Client: The target is the S1 motif domain of the ATP-dependent RNA helicase dhx8 from Dictyostelium discoideum: YKIYDGKVSSINDYGCFVTLEGIAGRRDGLVHISQILSGRTKLNHPSDVVKRNQQVKVKILSVASSKISLSMK

The starting nanobody, numbered sequentially, is: QVQLVESGGGLVQAGGTLKLSCAASGSDSDFLVMAWYRQAPGKQRELVASIAFDGGTYYADSVKGRFTISKDNAENTLYLRMNSLKPEDTAVYYCKAVPWDSDGDGHYWGQGTQVTVSS

Modelled complex:
């Protein structure tokens, strides 16, 4: 599993969007809340563990058309 | 344009079971996320459960272990099976769909279906 650097571009109750770095063209992907590493934090909302503009490391789970499914786990 | 139509709500006794359906129709019915929300009188709408296109699920703590979200991709229909219902589950339940072309801003809502749980 290749790990990419990315930046959190938006946060919703169902997950967060991440803009991937080091990839040609601007590529955004979704980290669904089920794929956010919660550790010891009780995860009721993605903002419990991430914030806008935060630098994150992610794995690509799948690619469909122009959108990418990501994991922080 | 996408339409979401919820059904399966109604009046049920505490401890009962209901299964909600959300049928998606329209030209762009392939979704990144689908979810169930609910709004009780005088309260803000809250996320109940969500399912990502890859099958990952999330449940609010108040429903975990009692509710099950699922999606039938062939019928493009989202379900919420609600077991062990409590009076505090009484609310209008809404279906939400997030399309693939969303940058986090786009989404569709259904008009809602009422669930009433009597003691």
């Amino acid at each position: 599993y290749k790990i990419y650097d990315g930046k959190v571009s938006s946060i919703n109750d169902y997950g967060c969007f991440v803009t991937l770095e080091g990839i040609a063209g601007r590529r955004d992907g979704l980290v669904h809340i089920s794929q956010i590493l919660s550790g010891r934090t009780k995860l009721n909302h993605p903002s419990d563990v991430v914030k806008r503009n935060q630098q994150v490391k992610v794995k690509i789970l799948s690619v469909a058309s122009s959108k990418i499914s990501l994991s922080m786990k | 344009q996408v339409q979401l139509v919820e059904s399966g709500g109604g009046l049920v006794q505490a401890g009962g079971t209901l299964k909600l359906s959300c049928a998606a129709s329209g030209s762009d019915s392939d979704f990144l996320v689908m979810a169930w929300y609910r709004q009780a009188p005088g309260k803000q709408r809250e996320l109940v459960a969500s399912i990502a296109f890859d099958g990952g699920t999330y449940y609010a703590d108040s429903v975990k272990g009692r509710f099950t979200i699922s999606k039938d991709n062939a019928e493009n229909t989202l379900y919420l099976r609600m077991n062990s219902l409590k009076p505090e589950d009484t609310a209008v339940y809404y279906c939400k769909a997030v399309p693939w072309d969303s940058d986090g801003d786009g989404h569709y809502w259904g008009q809602g279906t009422q669930v009433t749980v009597s003691s």

Consultant: None of these binders has been made or tested, so every structure and binding effect is a prediction.

Client: What does V98A do in the first trial?

Consultant: Predicted affinity falls. V98, in CDR3, rests against target Y14, and the alanine variant has no reliable binding pose. Alanine is probably too short to cover the aromatic ring. The starting design remains the parent, the design each new trial builds on.

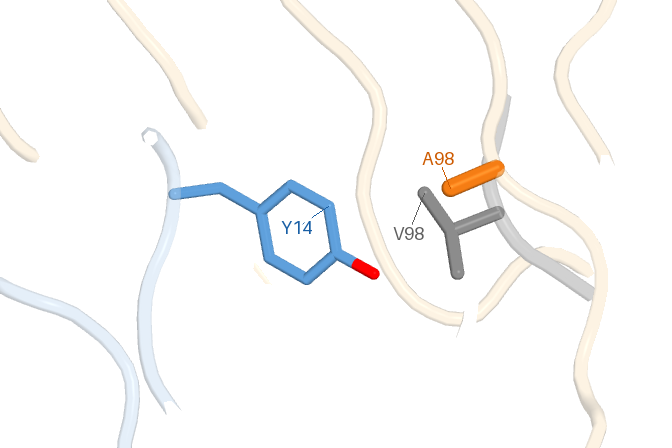
V98A beside target Y14, with the old side chain gray, the new one orange and target residues blue. These views use one predicted model apiece and draw its polar contacts as dashes; some don't hold up in repeat predictions, and the text doesn't count them.

Client: And D101T, also in CDR3?

Consultant: Predicted affinity is about the same. The aspartate has no lasting contact with the target, and threonine only grazes target F17, so little seems at stake here. The parent stays.

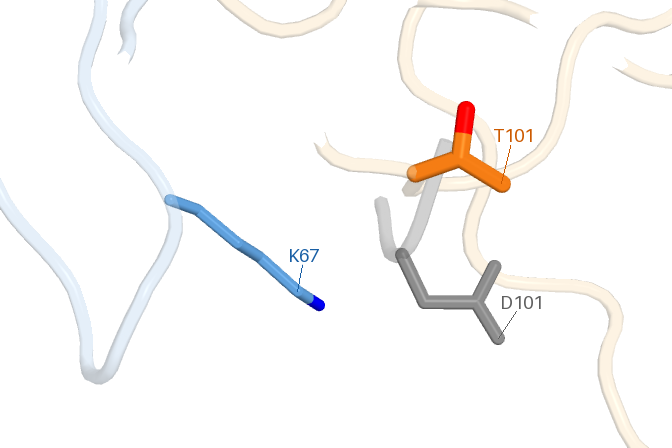
D101T, shown with target K67.

Client: What about S102G with G104K?

Consultant: The variant is expected to bind about as well as the parent. S102 brushes target F17, and G104 brushes target S10, N12, Y14 and F17. Neither replacement holds a contact, though binder H107 now leans on target Y14. Such light contacts appear expendable, and neither substitution is kept.

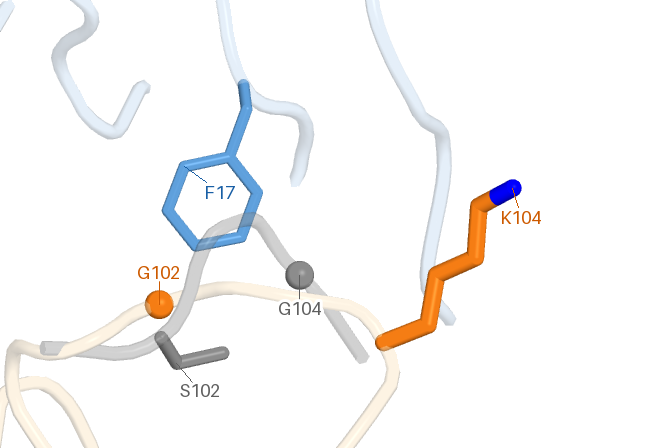
G104K and S102G with target F17, the old binder overlaid on the new pose.

Client: How do S29L, V33G and G104R fare together?

Consultant: Predicted affinity falls sharply, and the set is dropped. No dependable pose emerges. S29 has no steady contact to lose and G104 only light ones, whereas V33 in CDR1 sits against target Y14. Removing that side chain is a plausible cause, but the trial doesn't isolate it.

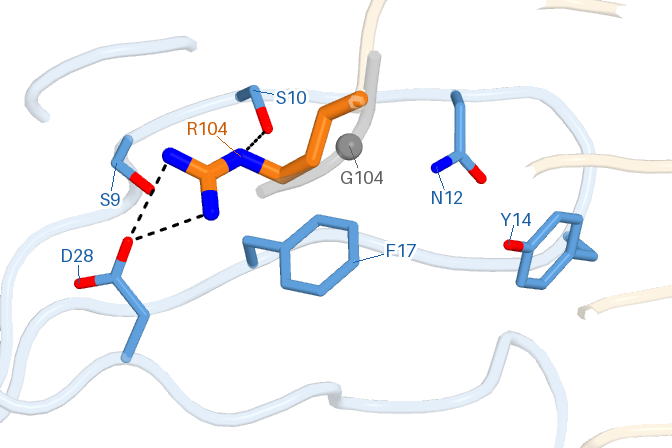
G104R near target S9, S10, N12, Y14, F17 and D28.

Client: What happens with G56N in CDR2?

Consultant: This is expected to be a stronger binder, and it becomes the parent. Glycine only skims target H32 and S34, while asparagine hydrogen-bonds to target Q35. Both side chains end in amides that can donate and accept hydrogen bonds, which likely suits this polar patch. Elsewhere, binder L32 and W100 gain contacts with target K67, and binder K96 forms a salt bridge with target D13.

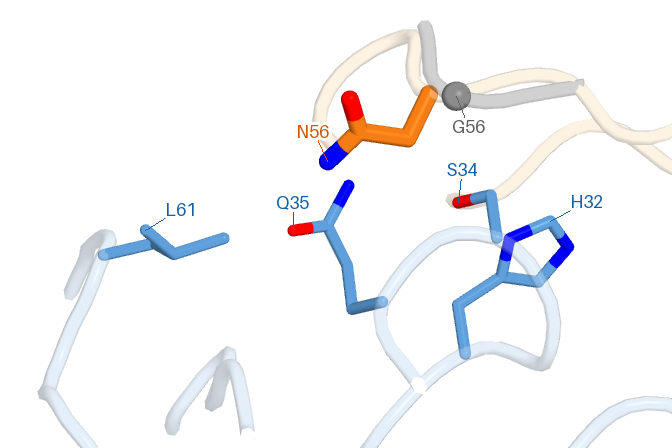
G56N among target H32, S34, Q35 and L61.

Client: Next come V33L, A52D and G104R.

Consultant: Predicted affinity rises, and all three carry forward. The longer L33 keeps target Y14 and also reaches target L30. D52 lies against target H32, as alanine does. R104 trades a backbone hydrogen bond with target N12 for contact with target F17 and a salt bridge to target D28. Binder D30 also pairs with target K67, although the K96 bridge is lost. Better hydrophobic coverage and charge pairing may both help, but the credit can't be divided.

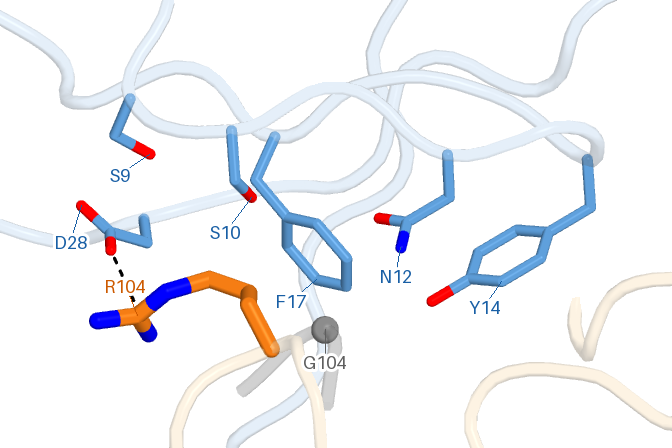
G104R with target S9, S10, N12, Y14, F17 and D28 around it.

Client: What follows from L33G with N56D?

Consultant: A much weaker binder is expected, so the parent stands. Glycine gives up target L30 and hardly reaches target Y14. Aspartate, lacking asparagine's hydrogen-bond donor, loses target H32 and Q35. The pose shifts, and framework Y37 leaves target D13. Both trials with glycine at 33 fare badly, suggesting that the position needs a side chain, though neither changes it alone.

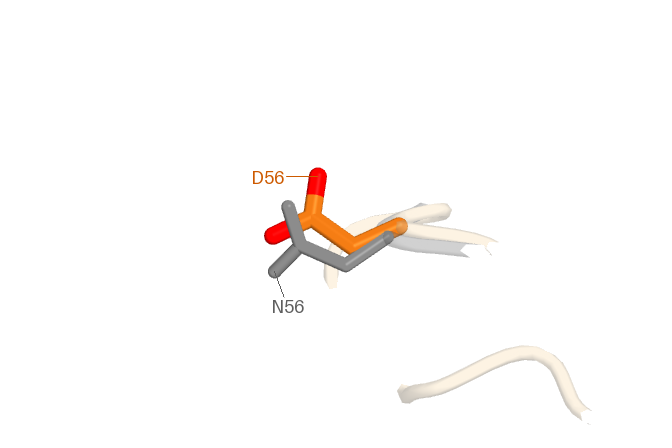
N56D, with the old binder overlaid on the new pose and no target residue near enough to draw.

Client: How about L32I and D103R?

Consultant: Predicted affinity rises, making this the new parent. In CDR1, isoleucine keeps leucine's contacts with target F17 and K67 and adds target L30, so its branching may fit this hydrophobic patch better. In CDR3, D103 holds no contact, whereas arginine takes over the salt bridge to target D28 from binder R104. It also sits near the like charge of target R26. Either substitution could account for the gain.

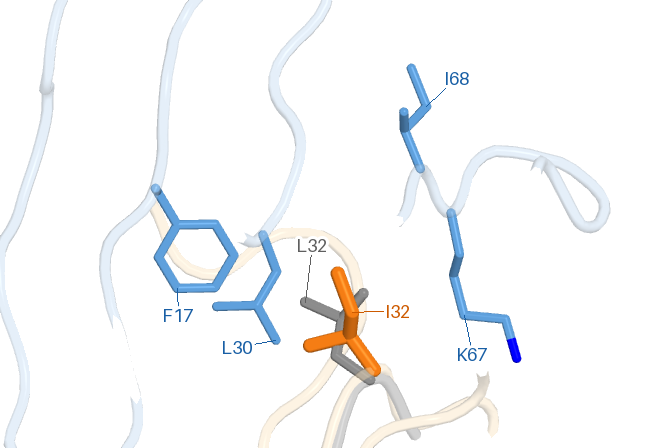
L32I against target F17, L30, K67 and I68.

Client: And N56P with R103D?

Consultant: Predicted affinity falls, and neither is kept. Proline still lies against target H32 and Q35, but its side chain cannot make the hydrogen bond to Q35. Aspartate at 103 loses the bridge to target D28, whose charge it shares. Binder D52 replaces D54 in bonding to target S69, apparently without making up the difference.

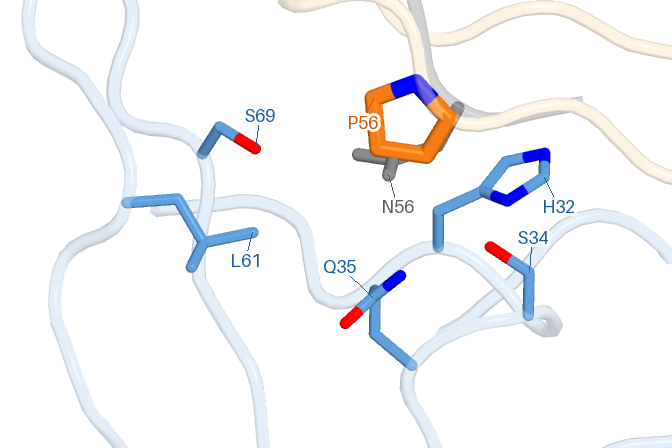
N56P near target H32, S34, Q35, L61 and S69.

Client: What do L33M and R103K do?

Consultant: The variant is expected to be a far weaker binder and is set aside. Methionine keeps target Y14 and L30. Lysine keeps the positive charge but makes no steady contact, and binder W100 now lies against target D28 and F17. Arginine's reach or leucine's shape may matter, but the contacts don't explain so large a drop.

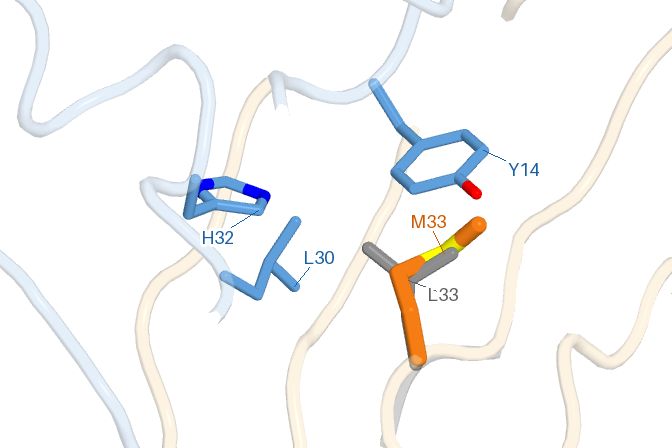
L33M beside target Y14, L30 and H32.

Client: What is the outcome of D30L, I32P and F53P?

Consultant: Predicted affinity drops steeply, leaving the parent in place. Leucine at binder position 30 cannot form the salt bridge with target K67. Proline at 32 keeps target L30 but loses F17 and K67. In CDR2, F53 spreads over target A64, K67, I68 and S69, whereas proline only grazes S69. All three withdraw from K67, and the prolines may also distort their loops.

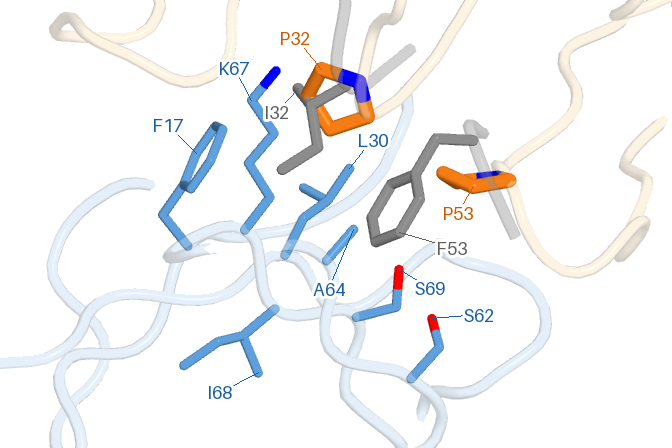
F53P and I32P with target F17, L30, S62, A64, K67, I68 and S69.

Client: And L33Y, S102G and R103P together?

Consultant: A much weaker binder is expected, and these are discarded. With no trustworthy pose, the new contacts are unknown. Tyrosine may be too bulky for leucine's place by target Y14 and L30. Glycine removes the serine that now rests on target F17, and proline removes the charge facing target D28.

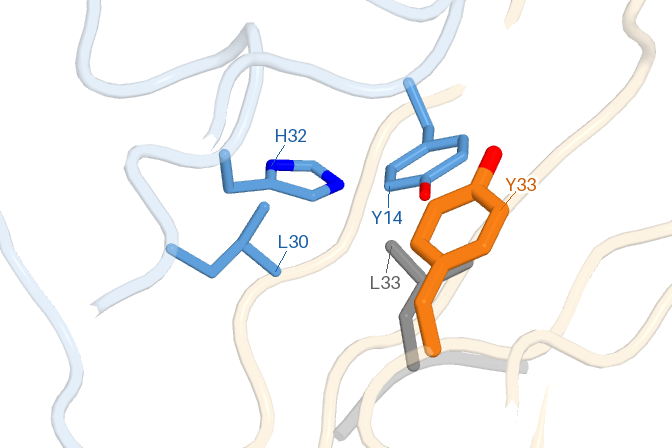
L33Y next to target Y14, L30 and H32.

Client: What about D52R, N56R and S102N?

Consultant: Predicted affinity falls a long way, so the parent is unchanged. R52 still meets target H32, but R56 leaves target H32 and Q35 for L61, and binder D54 loses target S69. N102 keeps target F17 and adds hydrogen bonds to S9 and S10. The long, positive arginines probably disturb CDR2's short polar contacts by more than any new bonds can repay.

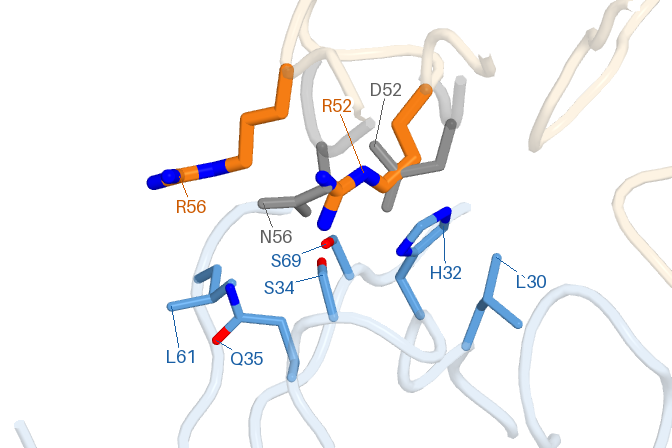
N56R and D52R with target L30, H32, S34, Q35, L61 and S69.

Client: What does S102G do alone?

Consultant: Predicted affinity holds about level, and serine stays. Glycine loses target F17, and binder R103 loses its bridge to target D28, but binder W100 picks up both residues, perhaps compensating. So neither the serine nor that bridge looks indispensable, and S102G alone is unlikely to explain the drop seen with L33Y and R103P.

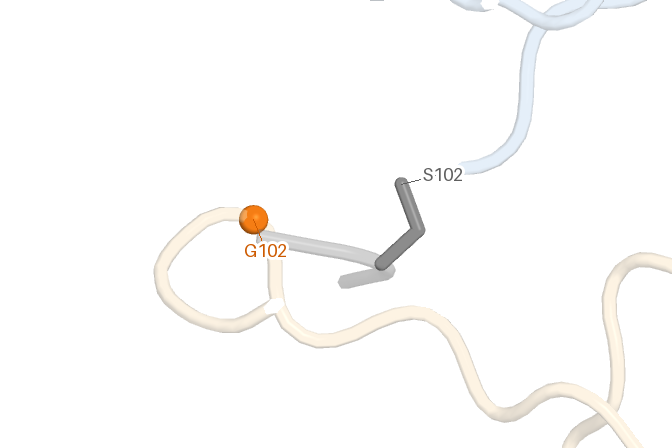
S102G, the old binder overlaid on the new pose, with no target residue close enough to show.

Client: How do S50Y and F53W turn out?

Consultant: This is expected to be a far weaker binder, and it is not adopted. S50 hydrogen-bonds to target H32, and F53 covers target A64 and K67 through S69. Enlarging both leaves no credible pose. Crowding is a reasonable guess, though either substitution could be responsible.

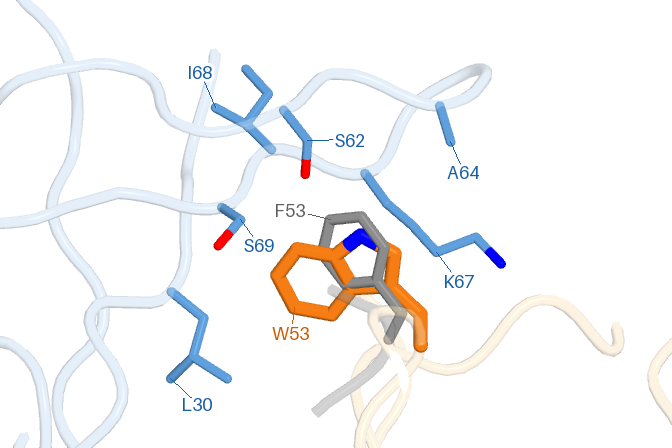
F53W near target L30, S62, A64, K67, I68 and S69.

Client: And D52A with R103D?

Consultant: Predicted affinity falls, so both reversions are dropped. Alanine still touches target H32. D103 loses target D28, although binder R104 resumes that salt bridge. Both trials containing R103D lower predicted affinity, hinting that acid is unwelcome near D28, but D52A may contribute here.

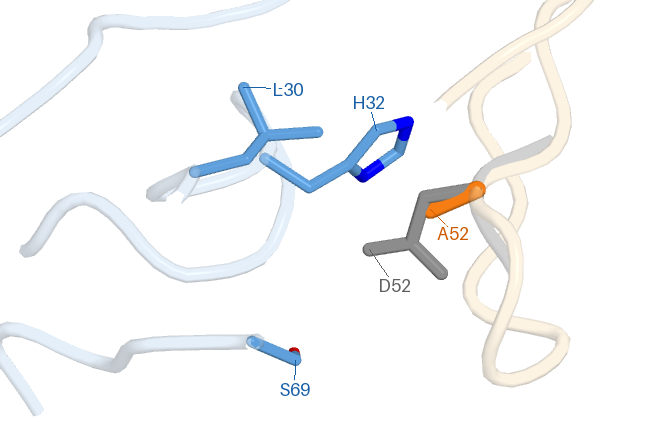
D52A with target L30, H32 and S69.

Client: What comes of Y58H and W100G?

Consultant: Predicted affinity is essentially unchanged, and the parent is retained. Histidine rests on target I33 just as tyrosine does. Glycine keeps only a faint touch on target S66 and K67, where tryptophan lies firmly, and the R103 bridge disappears again. These large aromatics seem replaceable, unless the two effects offset each other.

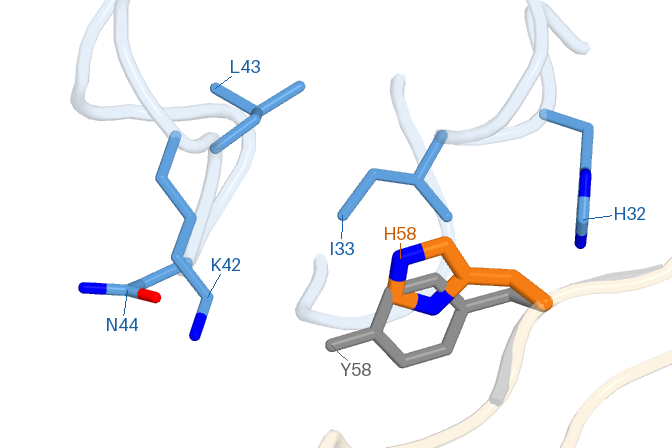
Y58H beside target H32, I33, K42, L43 and N44.

Client: Which design is best overall?

Consultant: The one carrying L32I, V33L, A52D, G56N, D103R and G104R. It is expected to be a much stronger binder than the start, and its modelled interface is confident: QVQLVESGGGLVQAGGTLKLSCAASGSDSDFILMAWYRQAPGKQRELVASIDFDGNTYYADSVKGRFTISKDNAENTLYLRMNSLKPEDTAVYYCKAVPWDSRRDGHYWGQGTQVTVSS

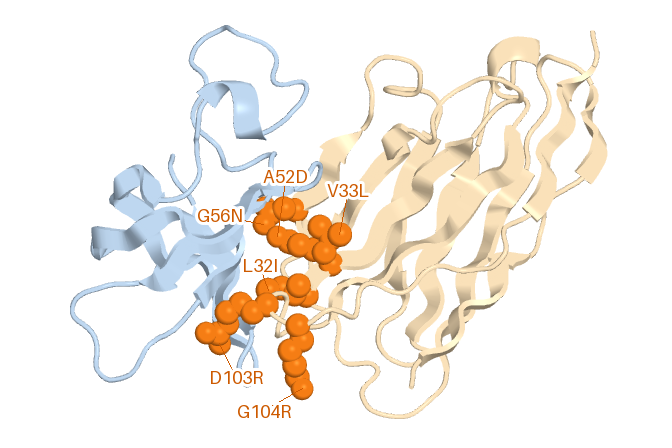
The final complex, with the target pale blue, the binder pale orange and side chains that differ from the start as orange spheres.

Client: So what does this target want from a binder?

Consultant: The predictions favor medium, branched hydrophobic side chains over target Y14, F17 and L30, supplied by binder I32, L33 and V98. They also favor F53 lying across target A64 and K67 through S69.

Around these, they favor compact polar residues: binder S50 and D52 at target H32, D54 at target S62 and S69, and especially N56 at target Q35, the only gain isolated by a single substitution. Framework Y37 and L47 meet target D13. The favored design also has complementary charges, with binder D30 facing target K67, D61 facing target K42, and a CDR3 arginine near target D28, though that last bridge can come and go.

Binder positions 58 and 100 through 102 look tolerant of the substitutions tried in the neutral trials. The predictions argue against shrinking V98. Less certainly, since these come in combinations, they argue against glycine, methionine or tyrosine at 33, prolines at the interface, extra bulk in CDR2, and replacing N56 or R103.